# Fitting a nanobody to the helical face of the ScaH dockerin

How do you grip a surface made largely of short side chains? This site on the dockerin from ScaH of Ruminococcus flavefaciens FD-1 is mostly helical, with alanines and threonines set among larger nonpolar residues and few charges. A binder has to cover nonpolar surface while accommodating the hydroxyl and backbone groups scattered across it.

Target sequence: MASKPQYRLGDVDFNGIIDGRDATAVLTEYARISTGKPAEFVGNTALAADVNKDNMIDAADATHILTYYAISSTRDDITSDDYFALHQPLRG

Starting nanobody (VHH): QVQLQESGGGLVQAGGSLRLSCAASGTTFPILFDGWYRQAPGKERELVAGIAFDGGTHYADSVKSRFTISRDNAKNTVYLQMNSLKPEDTAVYYCAAILFDYNGPLYWGQGTQVTVSS

Modelled complex:
């Protein structure tokens, strides 16, 4: 356990699978925050949800998760880490 | 019961065009993502084009600039416009969707054959 990563981008329920459930969870959190409710995603969950590393949990994160899952659902040669690294925002 | 119904496949000459349609029914959940996949004989199924709820699109490199994905939300229908078709585009094309229903796997259509002759 100590040698494993504590979170993986896109895996917000920590089940080792990045799929439609993760995107749904991110959008549900985004809807909560957008209506003024306190964030429920904290710690490693918040880190996993912020797949484009812009320090926001929003619709863009869900879109990247959906697109990654769609691409990877029928092939094994694309890792989530490589995919999400390509979709980082420009830094100022 | 969620159903995806493809139409528009067929036989076409190289250089020609086809428009595929996929109508979703049997759900009141919003669609988060629609995709068109294809599978040629002896090959793995691959994502050809995708469109997310926010309008963001994705295309495989092999079809970029020739294929266009679009969605009509009022009809719950996604389209794939395929132009400049090549024999290597020959495949069964499948529609797939991710719904805002907290299910992990994609929902799949039955597939429609596209055959491009030289």
């Amino acid at each position: 356990m100590a040698s494993k990563p504590q979170y993986r981008l896109g895996d917000v329920d920590f089940n080792g699978i990045i799929d439609g459930r993760d995107a749904t969870a991110v959008l549900t959190e985004y809807a909560r925050i957008s209506t003024g409710k306190p964030a429920e995603f904290v710690g490693n969950t918040a880190l996993a949800a912020d797949v484009n590393k812009d320090n926001m949990i929003d619709a863009a994160d869900a879109t990247h998760i959906l697109t990654y899952y769609a691409i990877s659902s029928t092939r094994d040669d694309i890792t989530s880490d490589d995919y999400f690294a390509l979709h980082q925002p420009l830094r100022g | 019961q969620v159903q995806l119904q493809e139409s528009g496949g067929g036989l076409v000459q190289a250089g020609g065009s086809l428009r595929l349609s996929c109508a979703a029914s049997g759900t009141t959940f919003p669609i988060l993502f629609d995709g068109w996949y294809r599978q040629a004989p002896g090959k793995e199924r691959e994502l050809v084009a995708g469109i997310a709820f926010d309008g963001g699109t994705h295309y495989a490199d092999s079809v970029k600039s020739r294929f266009t994905i679009s969605r009509d939300n009022a009809k719950n229908t996604v389209y794939l416009q395929m132009n400049s078709l090549k024999p290597e585009d020959t495949a069964v094309y499948y529609c797939a969707a991710i719904l805002f229903d907290y299910n992990g796997p994609l929902y799949w259509g039955q597939g429609t054959q596209v055959t491009v002759s030289s």

Numbering runs sequentially along each chain, without an antibody scheme. All structures were predicted, and the binding verdicts were computed from their interfaces rather than measured. Every mutation was on the binder, and each variant was compared with its parent, the best design up to that point.

## CDR2 against the target helix

H58Y replaced a CDR2 histidine that rested against target Thr67 and Ile71. The predicted hold on the target became tighter, and this variant became the parent. Tyr58 touched the same residues, so the gain may have come from its larger ring covering the threonine methyl and the isoleucine more fully.

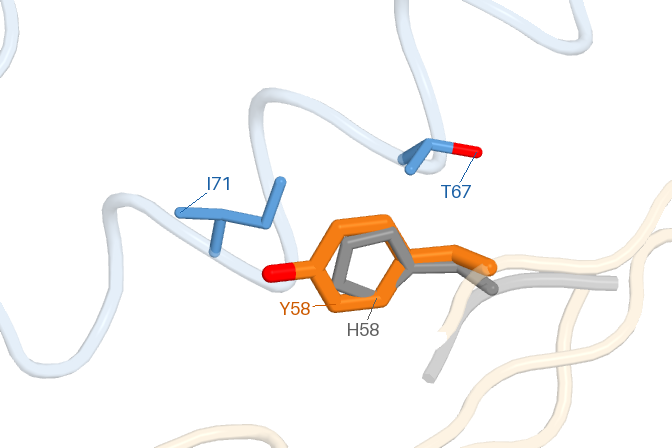
H58Y beside target Thr67 and Ile71, with the old side chain gray, the new one orange and target residues blue. Here and below, any dashes link polar atoms that lie close in one sampled model; the discussion ignores those that don't recur across predictions.

Next came A52H, Y58L, I98M and N103D together. Binder Ala52 had touched target Thr63, Tyr58 had covered Thr67 and Ile71, Ile98 had met Leu66 and Tyr69, and Asn103 had grazed Arg21. Against the parent, this set likely lost on binding. His52 added packing on target Leu66 and Thr67 and hydrogen-bonded to the latter, while Met98 also reached Ala70. However, Leu58 let go of target Ile71, and binder Tyr37 and Asp54 lost their hydrogen bonds to target Ser73 and Thr63. The new contacts apparently did not repay those losses, though no single mutation could be blamed.

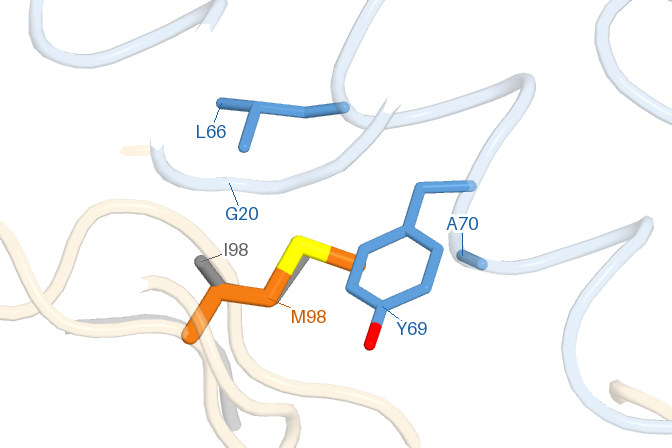
I98M with target Gly20, Leu66, Tyr69 and Ala70.

## CDR3 and CDR2 contacts along the helices

Y102F removed the hydroxyl from a CDR3 tyrosine that lay on target Thr24 and hydrogen-bonded to Thr28. The takeaway was that predicted binding held steady, so the parent stayed. Phe102 kept the packing without the hydrogen bond, which suggested that the bond was worth little.

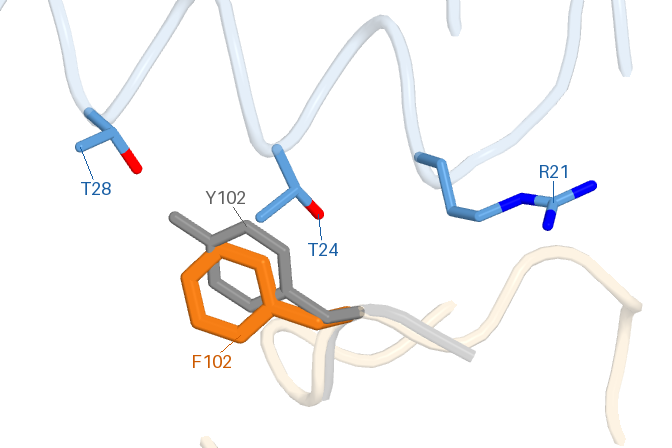
Y102F near target Arg21, Thr24 and Thr28.

Another variant combined D34T, F100L, G104Y and P105G. Binder Asp34 had no stable contact, Phe100 sat on target Thr24, and Pro105 brushed Tyr69. Gly104 used its backbone to hydrogen-bond with target Gly20 and Tyr69. Given these mutations, the model expected greatly diminished binding and could not place the nanobody reliably. A tyrosine might have crowded the close backbone approach at 104, but the other mutations could also have contributed.

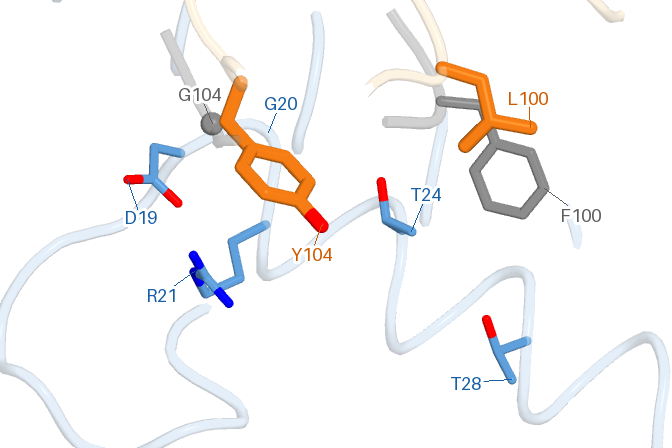
G104Y and F100L with target Asp19, Gly20, Arg21, Thr24 and Thr28.

Y58G removed the side chain covering target Thr67 and Ile71. The modelled hold was far looser, and no dependable binding arrangement emerged. Because this mutation stood alone, it pointed to position 58 as an important support. Glycine offered nothing to cover that patch and may also have made the local backbone too flexible.

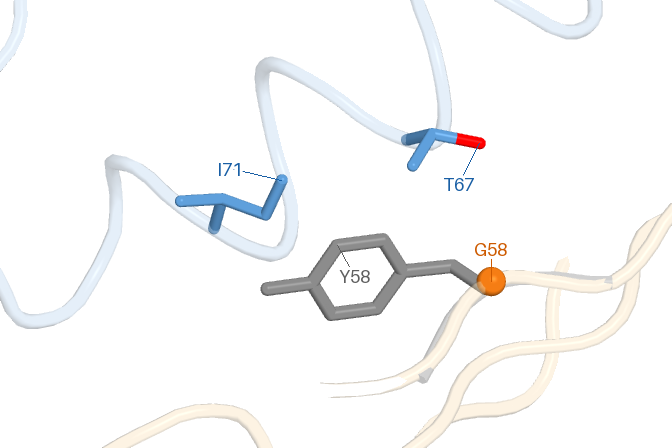
Y58G, overlaid on the parent's pose, with target Thr67 and Ile71.

T28S, D54Y, Y58H and P105G were then tried as a group. Binder Thr28 had no lasting contact, Asp54 packed against and hydrogen-bonded to target Thr63, Tyr58 covered Thr67 and Ile71, and Pro105 skimmed Tyr69. This variant likely lost to the parent by a wide margin. Tyr54 lay on target Ala59 instead of Thr63, while His58 kept the usual partners. Binder Phe53 came off target Leu66, and the hydrogen bonds from binder Tyr37 to Ser73 and Gly104 to Tyr69 disappeared. Giving up the Thr63 bond while undoing the earlier gain at 58 was a plausible cause.

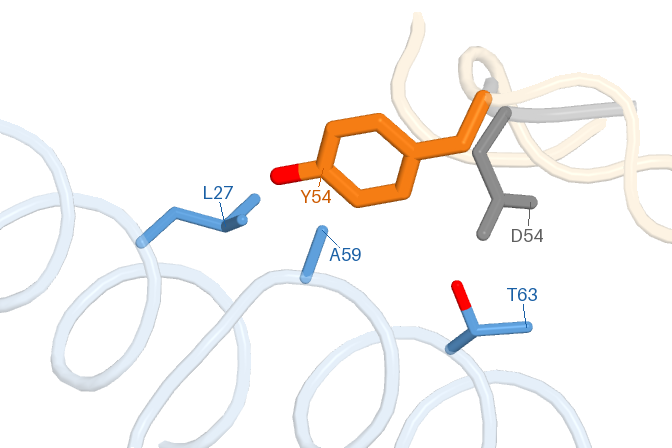
D54Y with target Leu27, Ala59 and Thr63.

Y102H revisited the tyrosine that contacted target Thr24 and Thr28. Here the takeaway was no real change in computed binding, and the parent was retained. His102 still lay on Thr24 without bonding to Thr28. Like phenylalanine, it suggested that the exact ring chemistry mattered little here.

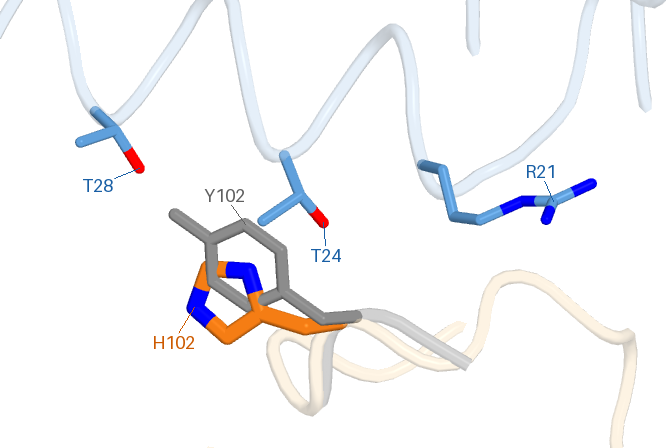
Y102H near target Arg21, Thr24 and Thr28.

## The CDR3 backbone

P105G, now on its own, replaced the proline that only brushed target Tyr69. Given this mutation, the model expected improved binding, and the variant became the parent. Gly105 made equally slight contact, and binder Gly104 actually lost its backbone hydrogen bond to Tyr69, so the contacts did not explain the gain. Removing proline's constraint may have let the loop settle more comfortably. Evidently, a useful mutation had been hidden in both earlier groups that contained it.

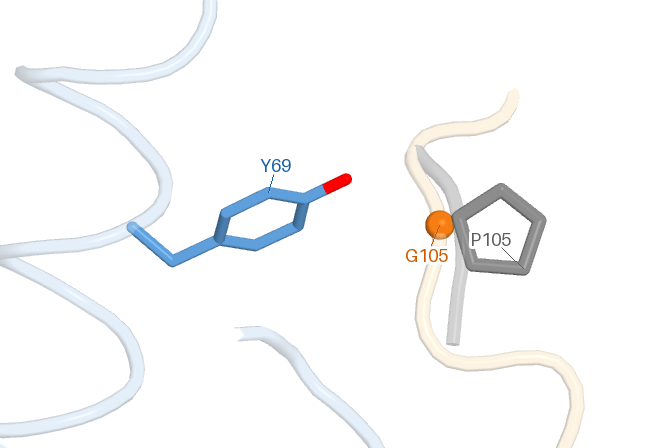
P105G beside target Tyr69.

G104S added a small side chain to the glycine that shared a backbone-to-backbone hydrogen bond with target Gly20. The predicted hold loosened, and the mutation was dropped. Ser104 packed on target Arg21 and restored the backbone bond to Tyr69, but lost the one to Gly20. Even serine may have been too large for that close approach, or unsuited to the backbone shape it required.

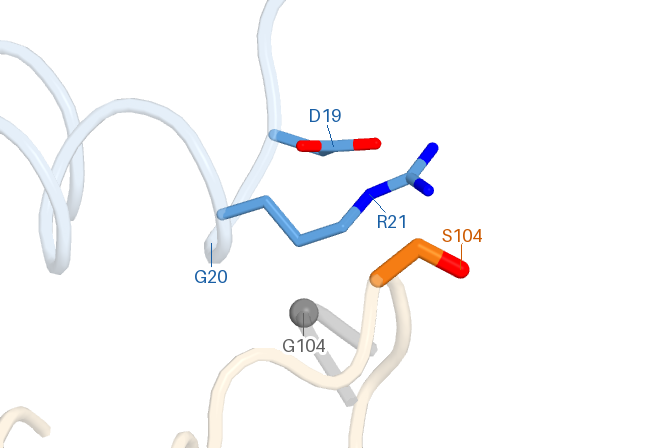
G104S with target Asp19, Gly20 and Arg21.

## The nonpolar patch around target Leu66

F53E, D54E, Y58F and Y102F came together. Binder Phe53 had nestled among target Leu27, Ala59, Ala62 and Leu66, while Asp54 bonded to Thr63, Tyr58 covered Thr67 and Ile71, and Tyr102 touched Thr24. Against the parent, the combination likely lost badly, and its position on the target was uncertain. Glutamate at 53 was the main suspect, since burying a charge among leucines and alanines is costly, but its effect was not isolated.

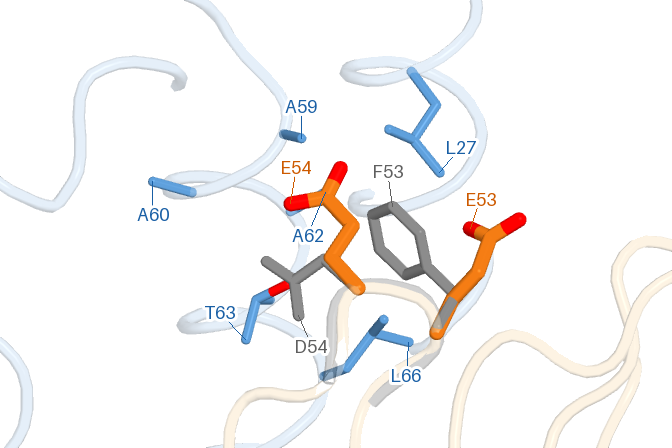
F53E and D54E, overlaid on the parent's pose, with target Leu27, Ala59, Ala62, Thr63 and Leu66.

The next set was L32I, F33H, I98Q and G104L. Binder Leu32, Phe33 and Ile98 all converged on target Leu66, also reaching Leu27, Thr67 and Ala70, and Tyr69, respectively. Gly104 bonded to target Gly20. The takeaway was a sharp deterioration in predicted binding, with no trustworthy model of the complex. Histidine and glutamine brought polar groups to a greasy patch, and leucine added bulk at 104. Either could have done the damage.

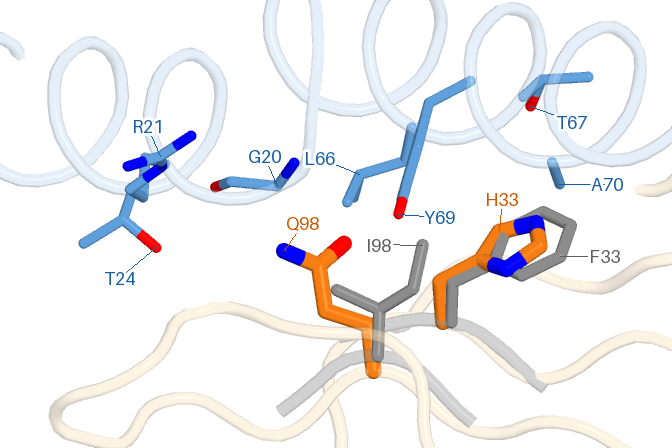
I98Q and F33H, overlaid on the parent's pose, with nearby target residues including Leu66, Thr67, Tyr69 and Ala70.

## CDR1 and the tip of CDR3

F29A trimmed a CDR1 phenylalanine with no consistent target contact. The model expected essentially unaltered binding, so the parent stayed. Ala29 made no steady contact either, suggesting that the ring had not been needed to shape the interface.

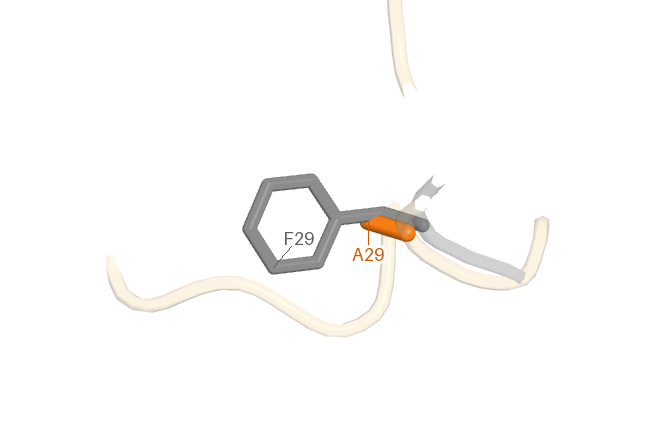
F29A, with no target residue close enough to draw.

P30I changed the neighbouring proline, which also had no regular partner on the target. The computed hold was neither tighter nor looser, and the mutation was not kept. Ile30 remained off the interface, where extra nonpolar surface presumably had nothing to cover.

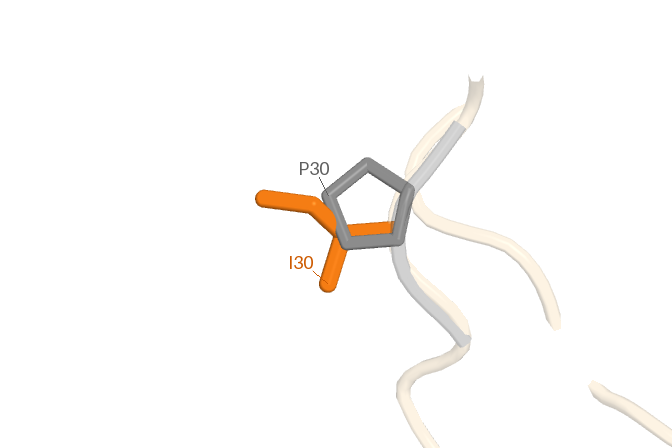
P30I, with no target residue within drawing range.

T28S alone removed a methyl group from another CDR1 residue without stable contacts. It likely tied with the parent on binding and was set aside. Ser28 likewise found no partner, consistent with this stretch lying outside the binding surface.

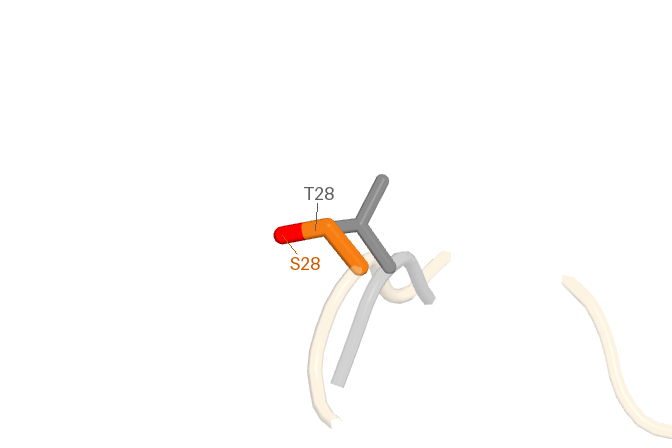
T28S, with no target residue near enough to show.

T28S then returned with F33Y, Y102P and N103Y. Binder Thr28 was off the interface, Phe33 lay on target Leu66, Thr67 and Ala70, Tyr102 touched Thr24, and Asn103 grazed Arg21. The takeaway was that predicted binding improved, and all these mutations passed into the new parent. Tyr33 kept the same partners, while Pro102 left target Thr24 and, like Tyr103, only skimmed Arg21. The contacts gave no clear explanation. A better fit at 33 or a stiffer CDR3 was possible, but only T28S had been tested alone, with no apparent effect.

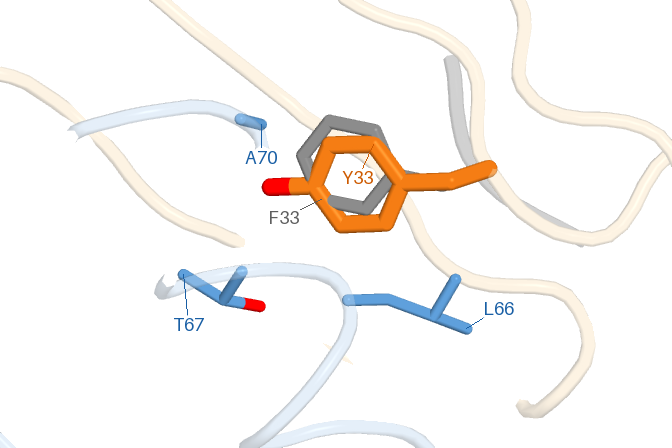
F33Y against target Leu66, Thr67 and Ala70.

## Around target Gly20 and Leu27

G104M put a long, flexible side chain on the residue whose backbone bonded to target Gly20. The model expected much diminished binding. Met104 packed on target Gly20, Arg21 and Thr24, but the backbone bond was gone. Elsewhere, binder Leu32, Asp54 and Leu106 lost their packing on target Leu66, Thr63 and Tyr69, respectively. The methionine seemed to act as a wedge, gaining local contact while disturbing the wider interface.

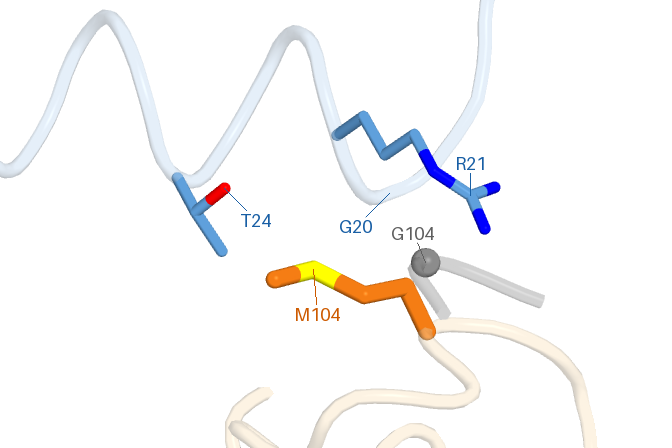
G104M with target Gly20, Arg21 and Thr24.

A52Y, F53D, F100Y and D101S were combined next. Binder Ala52 had touched target Thr63, Phe53 had filled the patch between Leu27 and Leu66, and Phe100 had packed on Thr24, which Asp101 only brushed. The predicted hold was far looser, with no convincing placement of the binder. Aspartate at 53 again brought charge to a nonpolar patch, and tyrosine at 52 may have been too bulky, although their effects could not be separated from the rest.

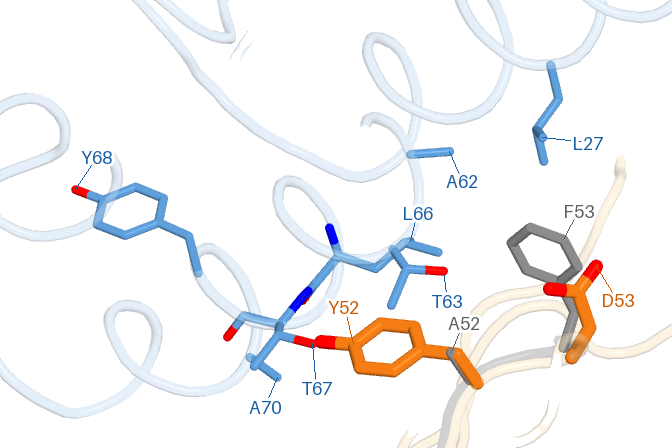
F53D and A52Y, overlaid on the parent's pose, with nearby target residues including Leu27, Thr63, Leu66 and Thr67.

G104E placed an acidic side chain on the glycine bonded to target Gly20. Against the parent, it likely lost heavily, and the model found no reliable way to seat it. Any attraction to nearby target Arg21 apparently failed to compensate. Together with serine and methionine, this suggested that the trouble lay in having a side chain here at all.

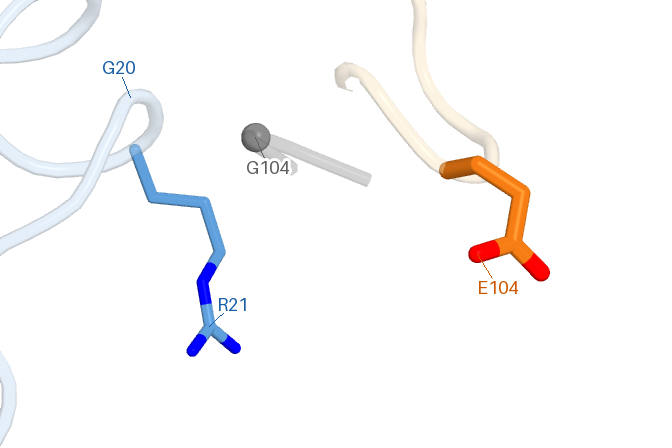
G104E, overlaid on the parent's pose, with target Gly20 and Arg21.

F53W enlarged the ring that contacted target Leu27, Ala59, Ala62 and Leu66. The takeaway was that predicted binding deteriorated, so phenylalanine stayed. Trp53 kept Leu27 and Ala59 but lost Ala62 and Leu66, and binder Asp54 stopped packing on target Thr63. The larger ring probably could not settle as deeply.

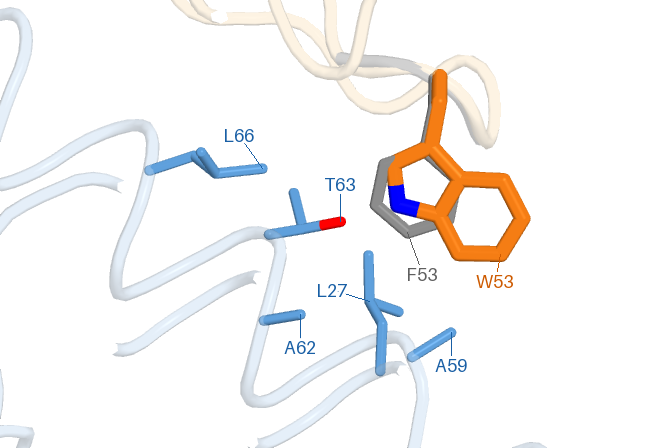
F53W with target Leu27, Ala59, Ala62, Thr63 and Leu66.

## The interface as a whole

The best design carried T28S, F33Y, H58Y, Y102P, N103Y and P105G. Its predicted binding was far better than that of the starting nanobody, although the modelled interface was only moderately confident.

Final sequence: QVQLQESGGGLVQAGGSLRLSCAASGTSFPILYDGWYRQAPGKERELVAGIAFDGGTYYADSVKSRFTISRDNAKNTVYLQMNSLKPEDTAVYYCAAILFDPYGGLYWGQGTQVTVSS

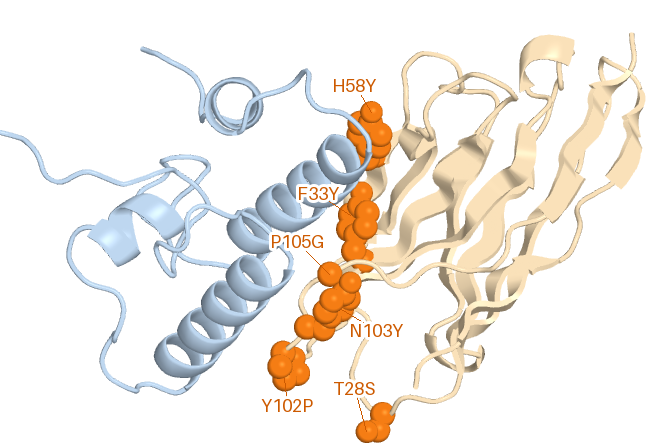
The final complex, with the target pale blue, the binder pale orange and side chains that differ from the start as orange spheres.

The predictions favored nonpolar cover around target Leu66, supplied by binder Leu32, Tyr33, Phe53 and Ile98. Phenylalanine suited position 53 better than tryptophan, and acidic residues there appeared only in groups that fared very poorly. Over target Thr67 and Ile71, the preference was for a substantial ring at binder position 58, with tyrosine ahead of histidine and far ahead of glycine.

Binder Ala52 and Asp54 met target Thr63, and Phe100 covered Thr24, though none was mutated alone. Framework residues Tyr37, Arg45, Leu47 and Trp108 contacted the target from Ala70 to Thr74, but their importance went untested. Binder positions 28 to 30 and 102 tolerated the single mutations tried.

In CDR3, the predictions favored glycine at 105 and, most clearly, at 104, where the binder's backbone met target Gly20. They argued against adding a side chain at 104, stripping the one at 58, or enlarging or charging the one at 53.